# Antibody mutations at the RUN domain of human sorting nexin-29

Target sequence: SDSDSRVTCLCAQFEAVLQHGLKRSRGLALTAAAIKQAAGFASKTETEPVFWYYVKEVLNKHELQRFYSLRHIASDVGRGRAWLRCALNEHSLERYLHMLLADRCRLSTFYEDWSFVMDEERSSMLPTMAAGLNSILFAINIDNK

Starting antibody Fv: VH: QVQLQESGPGLVKPSETLSLTCTVSGFSDSGYSWHWVRQAPGKGLEWLGVIINTIIPVYNTPFTSRLTISVDTSKNQFSLKLSSVTAADTAVYYCARSRRSQMTHWGQGTLVTVSS VL: EIVLTQSPDFQSVTPKEKVTITCRASQSISKFLHWYQQKPDQSPKLLIKHASKLLSGIPSRFSGSGSGTDFTLTINSLEAEDAATYYCQQYLQRPRTFGQGTKLEIK

The predicted pose of the binder on its target:
């Protein structure tokens, strides 16, 4: 209903922010595999980046095992979404956003210079926005197909 | 075109509060960071602090107890207050605007002398 | 706090010569370094961003290089108007810090 729709919209907005400006390939512009894909192979989702690729850099082994052990989540897109919903449920999103934004060297290896998260002025408000959500009790199912 | 201009007293007595204002043509209350930087006579540049997005102040470590940076959006101004000044605070004070960590717009600077 | 140490502090230079200024960081800052030019009685001017990218309107005789802890500003074929003090500034973290400056004067 309205509450579910607002939660879905909220998750979509945070996802869009974390997805914006992700690099297709870290470091060099092209690899041999990327060159073969550019030469007309059937497109595969392995070349499209997902924000889970960066999020997992701030998770410890136990947290990673948690998300890779979800029974109904088979994709890295799904793991990123599960993480986000879990962070809302557990009121940990502010802490994670501080961790994700703190290491500018690591950010720059995953994100283009024009990305939202590399925008120092606008991205600095993300942890504050997440802190404002701490008074809301979320009970979102994180292991959905 | 964004233009920044510092203003305030050129002479401040020791132990008093140094107060400066930066007036900004083309001011925006979002998307920019607003800095204060100073330069003692014959010395290098010293970053004092910033107010990010007009909301989040961050101060250089030696100044955390003495420095306040604030914004008055109705007047298109941001300000510096530095308490308990000594002769060591004599410097040219610059205001500057940055976007994506690039300080591309600077005021002309104003000399503040701390003397009896 | 990240300390930036420039070398030399002062250099007397001849027009048309190549000039090299160095900046060394107390810890790795990747390429998160800017170079500023400050002419006498003027405010600083951002010259090179992100270690090596010239800002619009900056003459091509200026270049920057380096990564990690060691950075170089080079002026290829010095002009008289290049007499100024040059500062490196790191933007990896807050507080922002400047090098102590390198003053270039014309012989």
């Amino acid at each position: 209903s309205d509450s579910d729709s607002r939660v879905t919209c909220l998750c979509a907005q945070f996802e869009a922010v974390l997805q914006h400006g992700l690099k297709r390939s870290r470091g060099l512009a092209l690899t041999a595999a990327a060159i073969k894909q550019a030469a007309g192979f059937a497109s595969k989702t392995e070349t499209e980046p997902v924000f889970w690729y960066y999020v997992k850099e701030v998770l410890n082994k136990h947290e990673l095992q948690r998300f890779y052990s979800l029974r109904h989540i088979a994709s890295d897109v799904g793991r990123g979404r599960a993480w986000l919903r879990c962070a809302l449920n557990e009121h940990s999103l502010e802490r994670y956003l501080h961790m994700l934004l703190a290491d500018r060297c690591r950010l720059s290896t995953f994100y283009e210079d024009w990305s939202f998260v590399m925008d120092e002025e606008r991205s600095s408000m993300l942890p504050t926005m997440a802190a404002g959500l701490n008074s809301i009790l979320f009970a979102i199912n994180i292991d959905n197909k | 075109q964004v233009q920044l201009q510092e203003s305030g007293p050129g002479l401040v007595k020791p132990s008093e509060t140094l107060s400066l204002t930066c007036t900004v043509s083309g001011f925006s209350d979002s998307g920019y960071s607003w800095h204060w930087v100073r330069q003692a006579p014959g010395k290098g540049l010293e970053w004092l602090g910033v107010i990010i997005n007009t909301i989040i102040p961050v101060y250089n470590t030696p100044f955390t107890s003495r420095l306040t940076i604030s914004v008055d959006t109705s007047k298109n101004q941001f300000s510096l207050k530095l308490s308990s000044v000594t002769a060591a605070d004599t410097a040219v004070y610059y205001c500057a605007r940055s976007r994506r960590s690039q300080m591309t717009h600077w005021g002309q600077g104003t000399l503040v002398t701390v003397s009896s | 706090e990240i300390v930036l140490t420039q070398s030399p502090d002062f250099q007397s230079v001849t027009p048309k010569e190549k000039v090299t200024i160095t900046c060394r960081a107390s810890q790795s800052i990747s390429k998160f370094l800017h170079w500023y030019q400050q002419k006498p009685d003027q405010s600083p001017k951002l010259l090179i961003k992100h270690a090596s990218k010239l800002l619009s309107g900056i003459p091509s005789r200026f270049s920057g290089s380096g990564s990690g802890t060691d950075f170089t500003l080079t002026i290829n074929s010095l002009e008289a108007e290049d007499a100024a003090t040059y500062y490196c500034q790191q933007y990896l973290q807050r507080p922002r810090t400047f090098g102590q400056g390198t003053k270039l004067e014309i012989k």

H: and L: mark the antibody's heavy and light chains, each numbered sequentially; unprefixed residues belong to the target.

The site centred on an acidic patch: loop residues D113 and D119, and helical E120 and E121. Initially, H:R99 formed salt bridges with D119 and E121, H:R100 with D119, L:R94 and L:R96 with E120, and L:K53 with D113. Nearby, CDR-H2 rested against S124 and M125, and L:F32 against R104 and C105.

All structures were computed, and every effect on binding is a prediction that no experiment has checked. Each mutant was built from and compared with the incumbent, the best design up to that point.

## Around D119, E120 and E121

With H:R100→F/L:R96→Y, the modelled interface deteriorated sharply. Phenylalanine still lay against W114 and D119, but lacked arginine's salt bridge to D119 and its hydrogen bonds to the D113 and W114 backbone. Tyrosine reduced the E120 salt bridge to a hydrogen bond. Removing two positive charges from an acidic patch probably explained the loss.

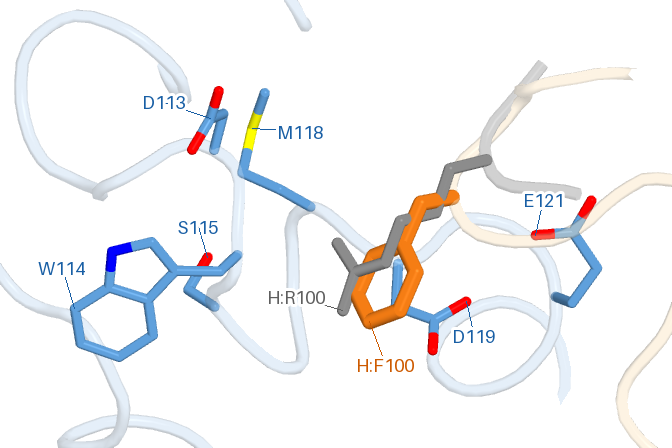
H:R100→F near D113, W114, D119 and E121, with the old side chain gray, the new one orange and target residues blue. The close-ups each come from a single predicted structure, whose polar contacts are dashed; a bond that most other predictions lack is treated as absent in the text.

H:I56→S/H:S101→I/L:R94→Y left the modelled interface about level, and the incumbent stayed. The short H:S56 lost contact with S124. H:I101 traded a hydrogen bond to E120 for packing against R104 and E120, while L:Y94 hydrogen-bonded to E120 in place of a salt bridge. New packing may have offset the losses.

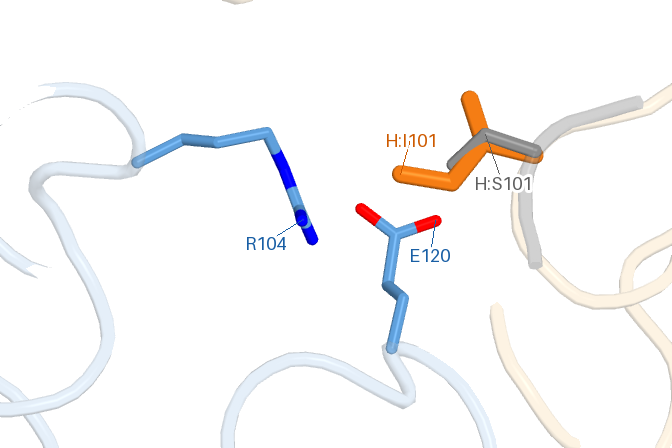
H:S101→I beside R104 and E120.

H:I52→S/H:S98→K caused a large deterioration. H:I52 had leaned on E121, which H:S98 only grazed. The mutant could not be placed reliably on the target, so the cause remained unclear, but adding positive charge near a glutamate was evidently no guarantee of improvement.

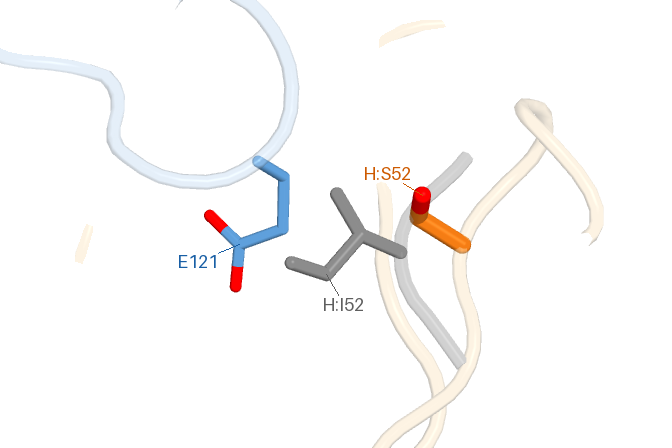
H:I52→S with E121, the old binder overlaid on the new pose.

After H:G31→L/H:I56→L, the modelled interface was essentially no better or worse, and neither mutation was kept. H:L31 packed against E121 and R122, where glycine had offered almost nothing. However, H:L56 drew back from S124 and H:R100 lost its bond to the D113 backbone, perhaps cancelling that gain.

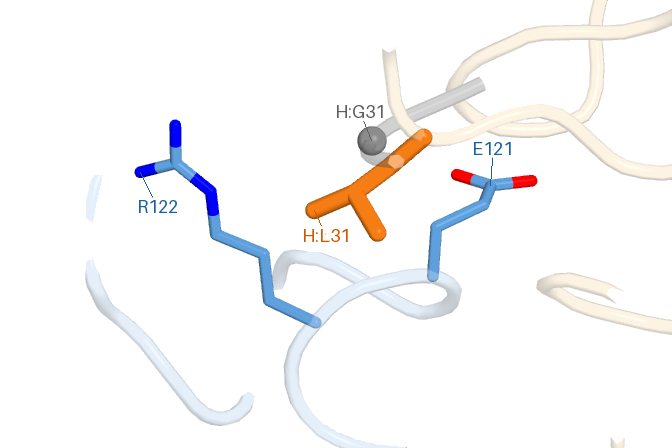
H:G31→L beside E121 and R122.

The modelled interface deteriorated greatly with H:S33→R/H:R100→N. H:S33 had hydrogen-bonded to E121, and H:R100 had linked D119 with the backbone of D113 and W114. No dependable binding geometry emerged. Crowding at E121 and loss of the long, charged H:R100 were both plausible causes.

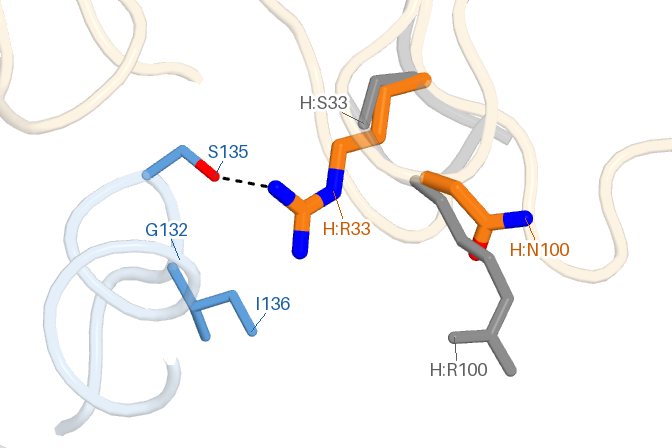
H:S33→R/H:R100→N with G132, S135 and I136, the old binder overlaid on the new pose.

H:S98→P/L:K53→E brought a severe deterioration. Glutamate put a negative charge where lysine had paired with D113, and proline may have distorted CDR-H3 near E121. Both explanations were conjecture, since the antibody's position on the target was uncertain.

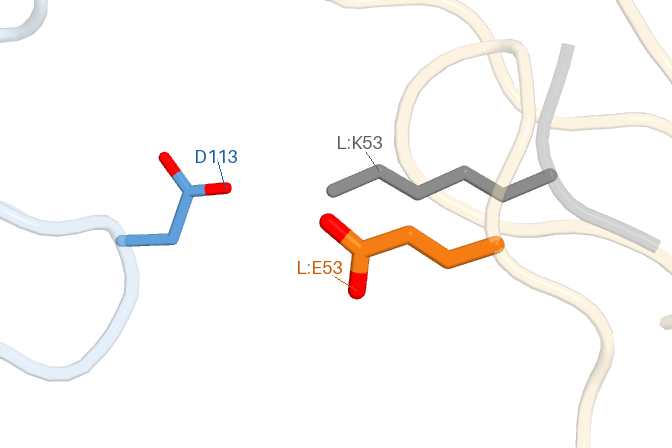
L:K53→E with D113.

With H:S33→H/H:I56→H, the modelled interface deteriorated steeply. The original residues had contacted E121 and S124, respectively, and the mutant had no trustworthy placement. Since H:I56 had been replaced by serine and leucine in neutral mutants, I would suspect the extra bulk at H:S33, although this pair did not isolate it.

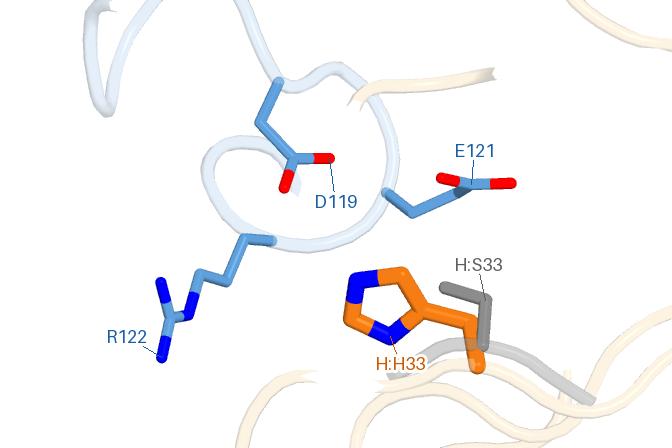
H:S33→H with D119, E121 and R122, the old binder overlaid on the new pose.

H:N53→R/H:R100→N made the modelled interface deteriorate. H:R53 turned glancing contacts with E121 and M125 into packing. H:N100 found the E120 backbone, but gave up the D119 salt bridge and the bonds to D113 and W114. An arginine in CDR-H2 apparently could not make up for the one removed from CDR-H3.

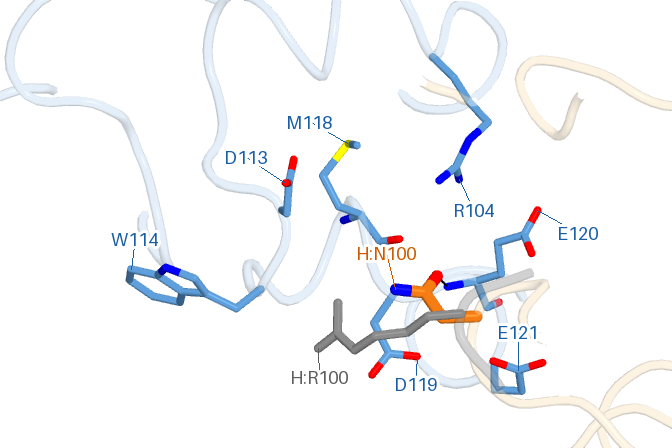
H:R100→N among D113, W114, D119, E120 and E121.

The modelled interface deteriorated under H:S101→T/L:R96→G. Both original side chains had held E120, serine through a hydrogen bond and arginine through a salt bridge. Threonine merely brushed it and glycine made no lasting contact, so the likely cost was depriving one carboxylate of two partners.

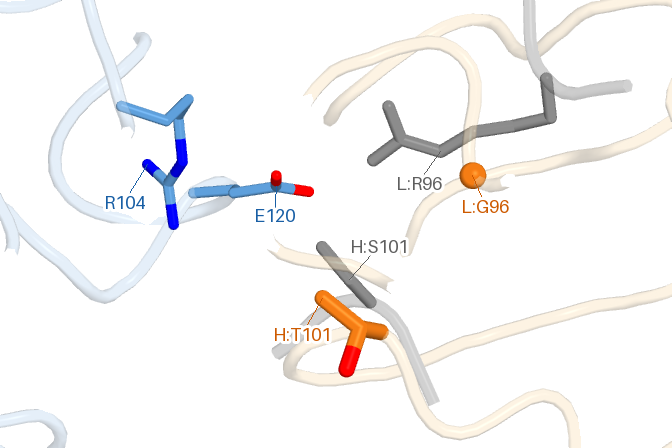
H:S101→T/L:R96→G near R104 and E120.

H:I52→N/H:I55→A/L:R96→D produced a major deterioration. The isoleucines had covered E121 and M125, and aspartate replaced a positive partner of E120 with a like charge. Lost packing and repulsion were reasonable suspects, but the complex was too uncertain to reveal new contacts.

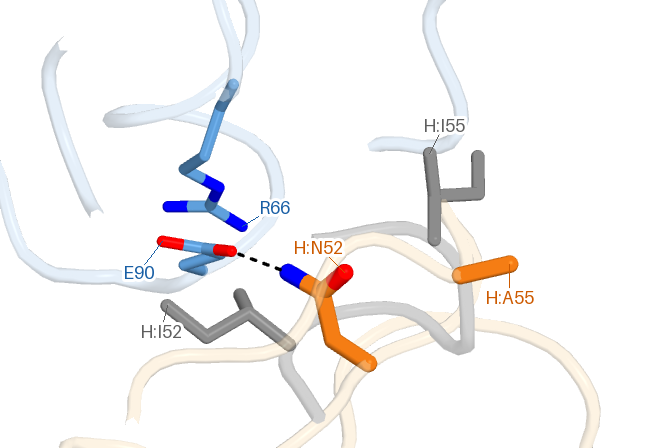
H:I52→N/H:I55→A with R66 and E90, the old binder overlaid on the new pose.

## CDR-H3 and the R104–S108 helix

With H:R99→W/L:F32→D, the modelled interface deteriorated heavily, leaving the starting design as incumbent. The mutations removed a charged partner of D119 and E121 and the aromatic ring lying against R104 and C105. The mutant lacked a credible docked arrangement, and this pair alone could not show which loss mattered.

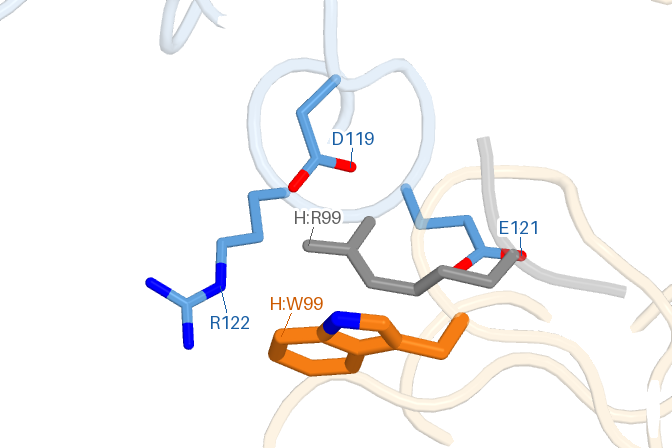
H:R99→W with D119, E121 and R122.

H:R99→W/L:S30→H improved the modelled interface and became the incumbent. L:S30 had only skimmed C105, whereas histidine packed against S108 and hydrogen-bonded to it. Tryptophan surrendered both salt bridges and hardly reached E121, but the antibody shifted and H:S98 gained a hydrogen bond to that glutamate. Tryptophan was therefore tolerable here, suggesting that L:F32→D had been the main problem in the preceding mutant.

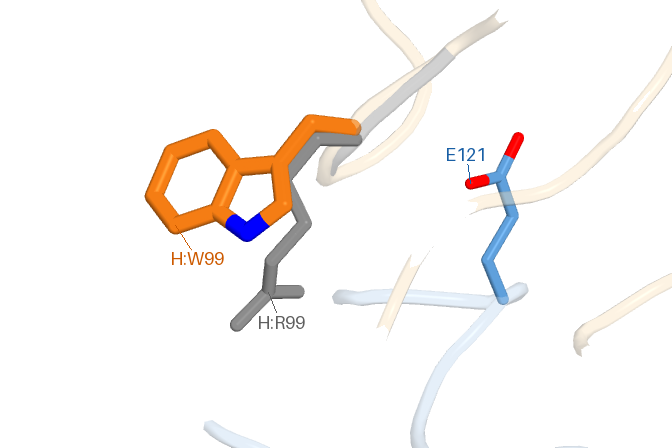
H:R99→W with E121, the old binder overlaid on the new pose.

## CDR-H2 and the light-chain rim

H:I56→M/L:H30→S led the modelled interface to deteriorate, so the incumbent stood. Methionine covered S124 and M125 much as isoleucine had. The restored serine lost histidine's hold on S108, and H:R100 lost its D119 salt bridge. Those losses seemed the likelier explanation in this background, which still carried H:W99.

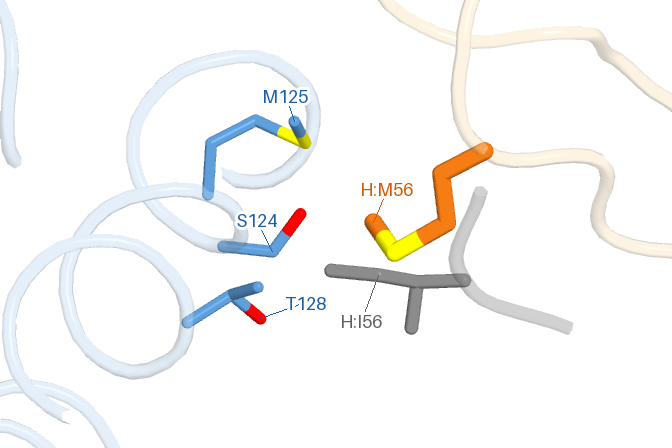
H:I56→M near S124, M125 and T128.

H:W99→R/L:L92→A gave a slight improvement and was carried forward, with L:H30 retained. Arginine recovered its salt bridges to D119 and E121. Alanine gave up leucine's packing against R104 but still hydrogen-bonded to it through the backbone, which requires no large side chain. The antibody shifted again and H:N53 engaged E121, so the small gain could not be assigned to either mutation.

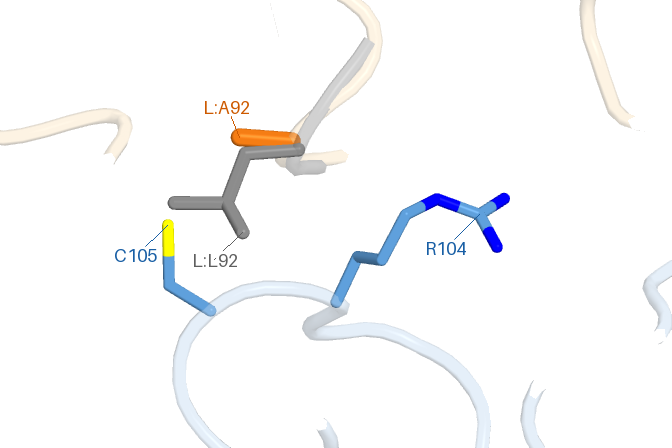
L:L92→A with R104 and C105, the old binder overlaid on the new pose.

With H:I56→M/L:H30→A/L:S52→T, the modelled interface improved, and this mutant became the incumbent. Methionine kept isoleucine's contacts with target H98 and S124 but lost P127. L:A30 dropped the S108 hydrogen bond and only grazed C105, while neither L:S52 nor L:T52 made steady contact. Elsewhere, H:I52 gained packing against S124 and the H:S101 backbone bonded to E120. The mutated residues' own contacts did not explain the gain, but the S108 bond was clearly dispensable here.

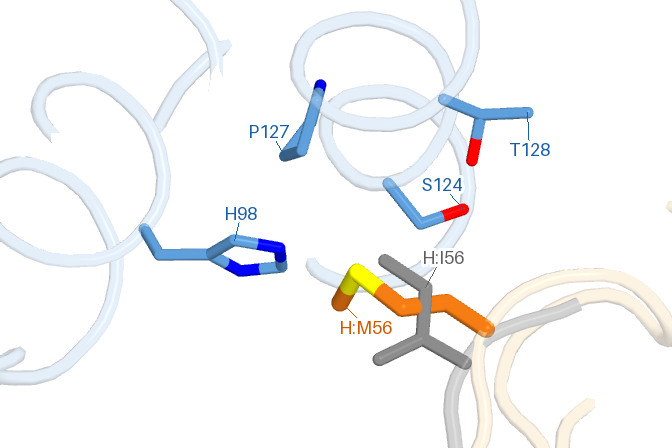
H:I56→M near target H98, S124, P127 and T128.

## The interface as a whole

That incumbent was the best design overall, with a modelled interface greatly improved over the start. Its net mutations were H:I56→M/L:S30→A/L:S52→T/L:L92→A.

Final Fv: VH: QVQLQESGPGLVKPSETLSLTCTVSGFSDSGYSWHWVRQAPGKGLEWLGVIINTIMPVYNTPFTSRLTISVDTSKNQFSLKLSSVTAADTAVYYCARSRRSQMTHWGQGTLVTVSS VL: EIVLTQSPDFQSVTPKEKVTITCRASQSIAKFLHWYQQKPDQSPKLLIKHATKLLSGIPSRFSGSGSGTDFTLTINSLEAEDAATYYCQQYAQRPRTFGQGTKLEIK

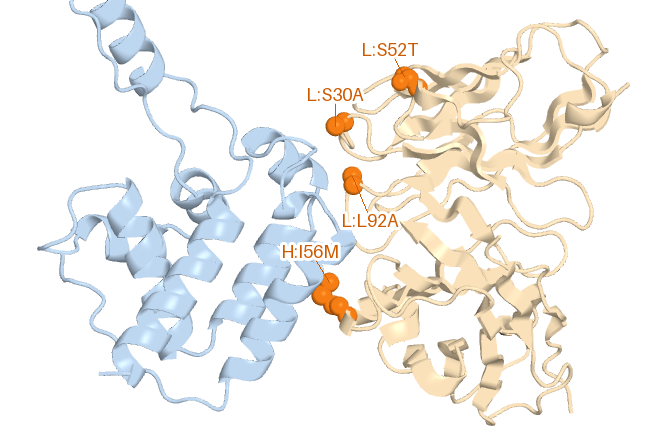
The whole final complex, with the target pale blue, the binder pale orange and side chains differing from the start shown as orange spheres.

The predictions favor well-placed positive charges and small hydrogen-bond donors at the acidic centre. In the final model, H:R100 held D119 and the D113 backbone, L:R96 and H:S101 held E120, and H:S33 bonded to E121. Other salt bridges looked negotiable: H:R99 was absent from one improved mutant, and L:R94 ended up against A102.

On the flanks, the predictions favor hydrophobic packing. Aromatic L:F32 covered R104, C105, S108 and M118, while H:I52, H:I55 and H:M56 spread over the surface around S124 and M125. Alanine sufficed at L:A30 and L:A92, with the CDR-L3 backbone bonding to R104.

Because mutations always came in groups, the warnings are inferences. The models argue against replacing H:R100 or L:R96, putting a bulky residue in place of H:S33, making H:I52 small and polar, or introducing acidic side chains at L:F32, L:K53 or L:R96.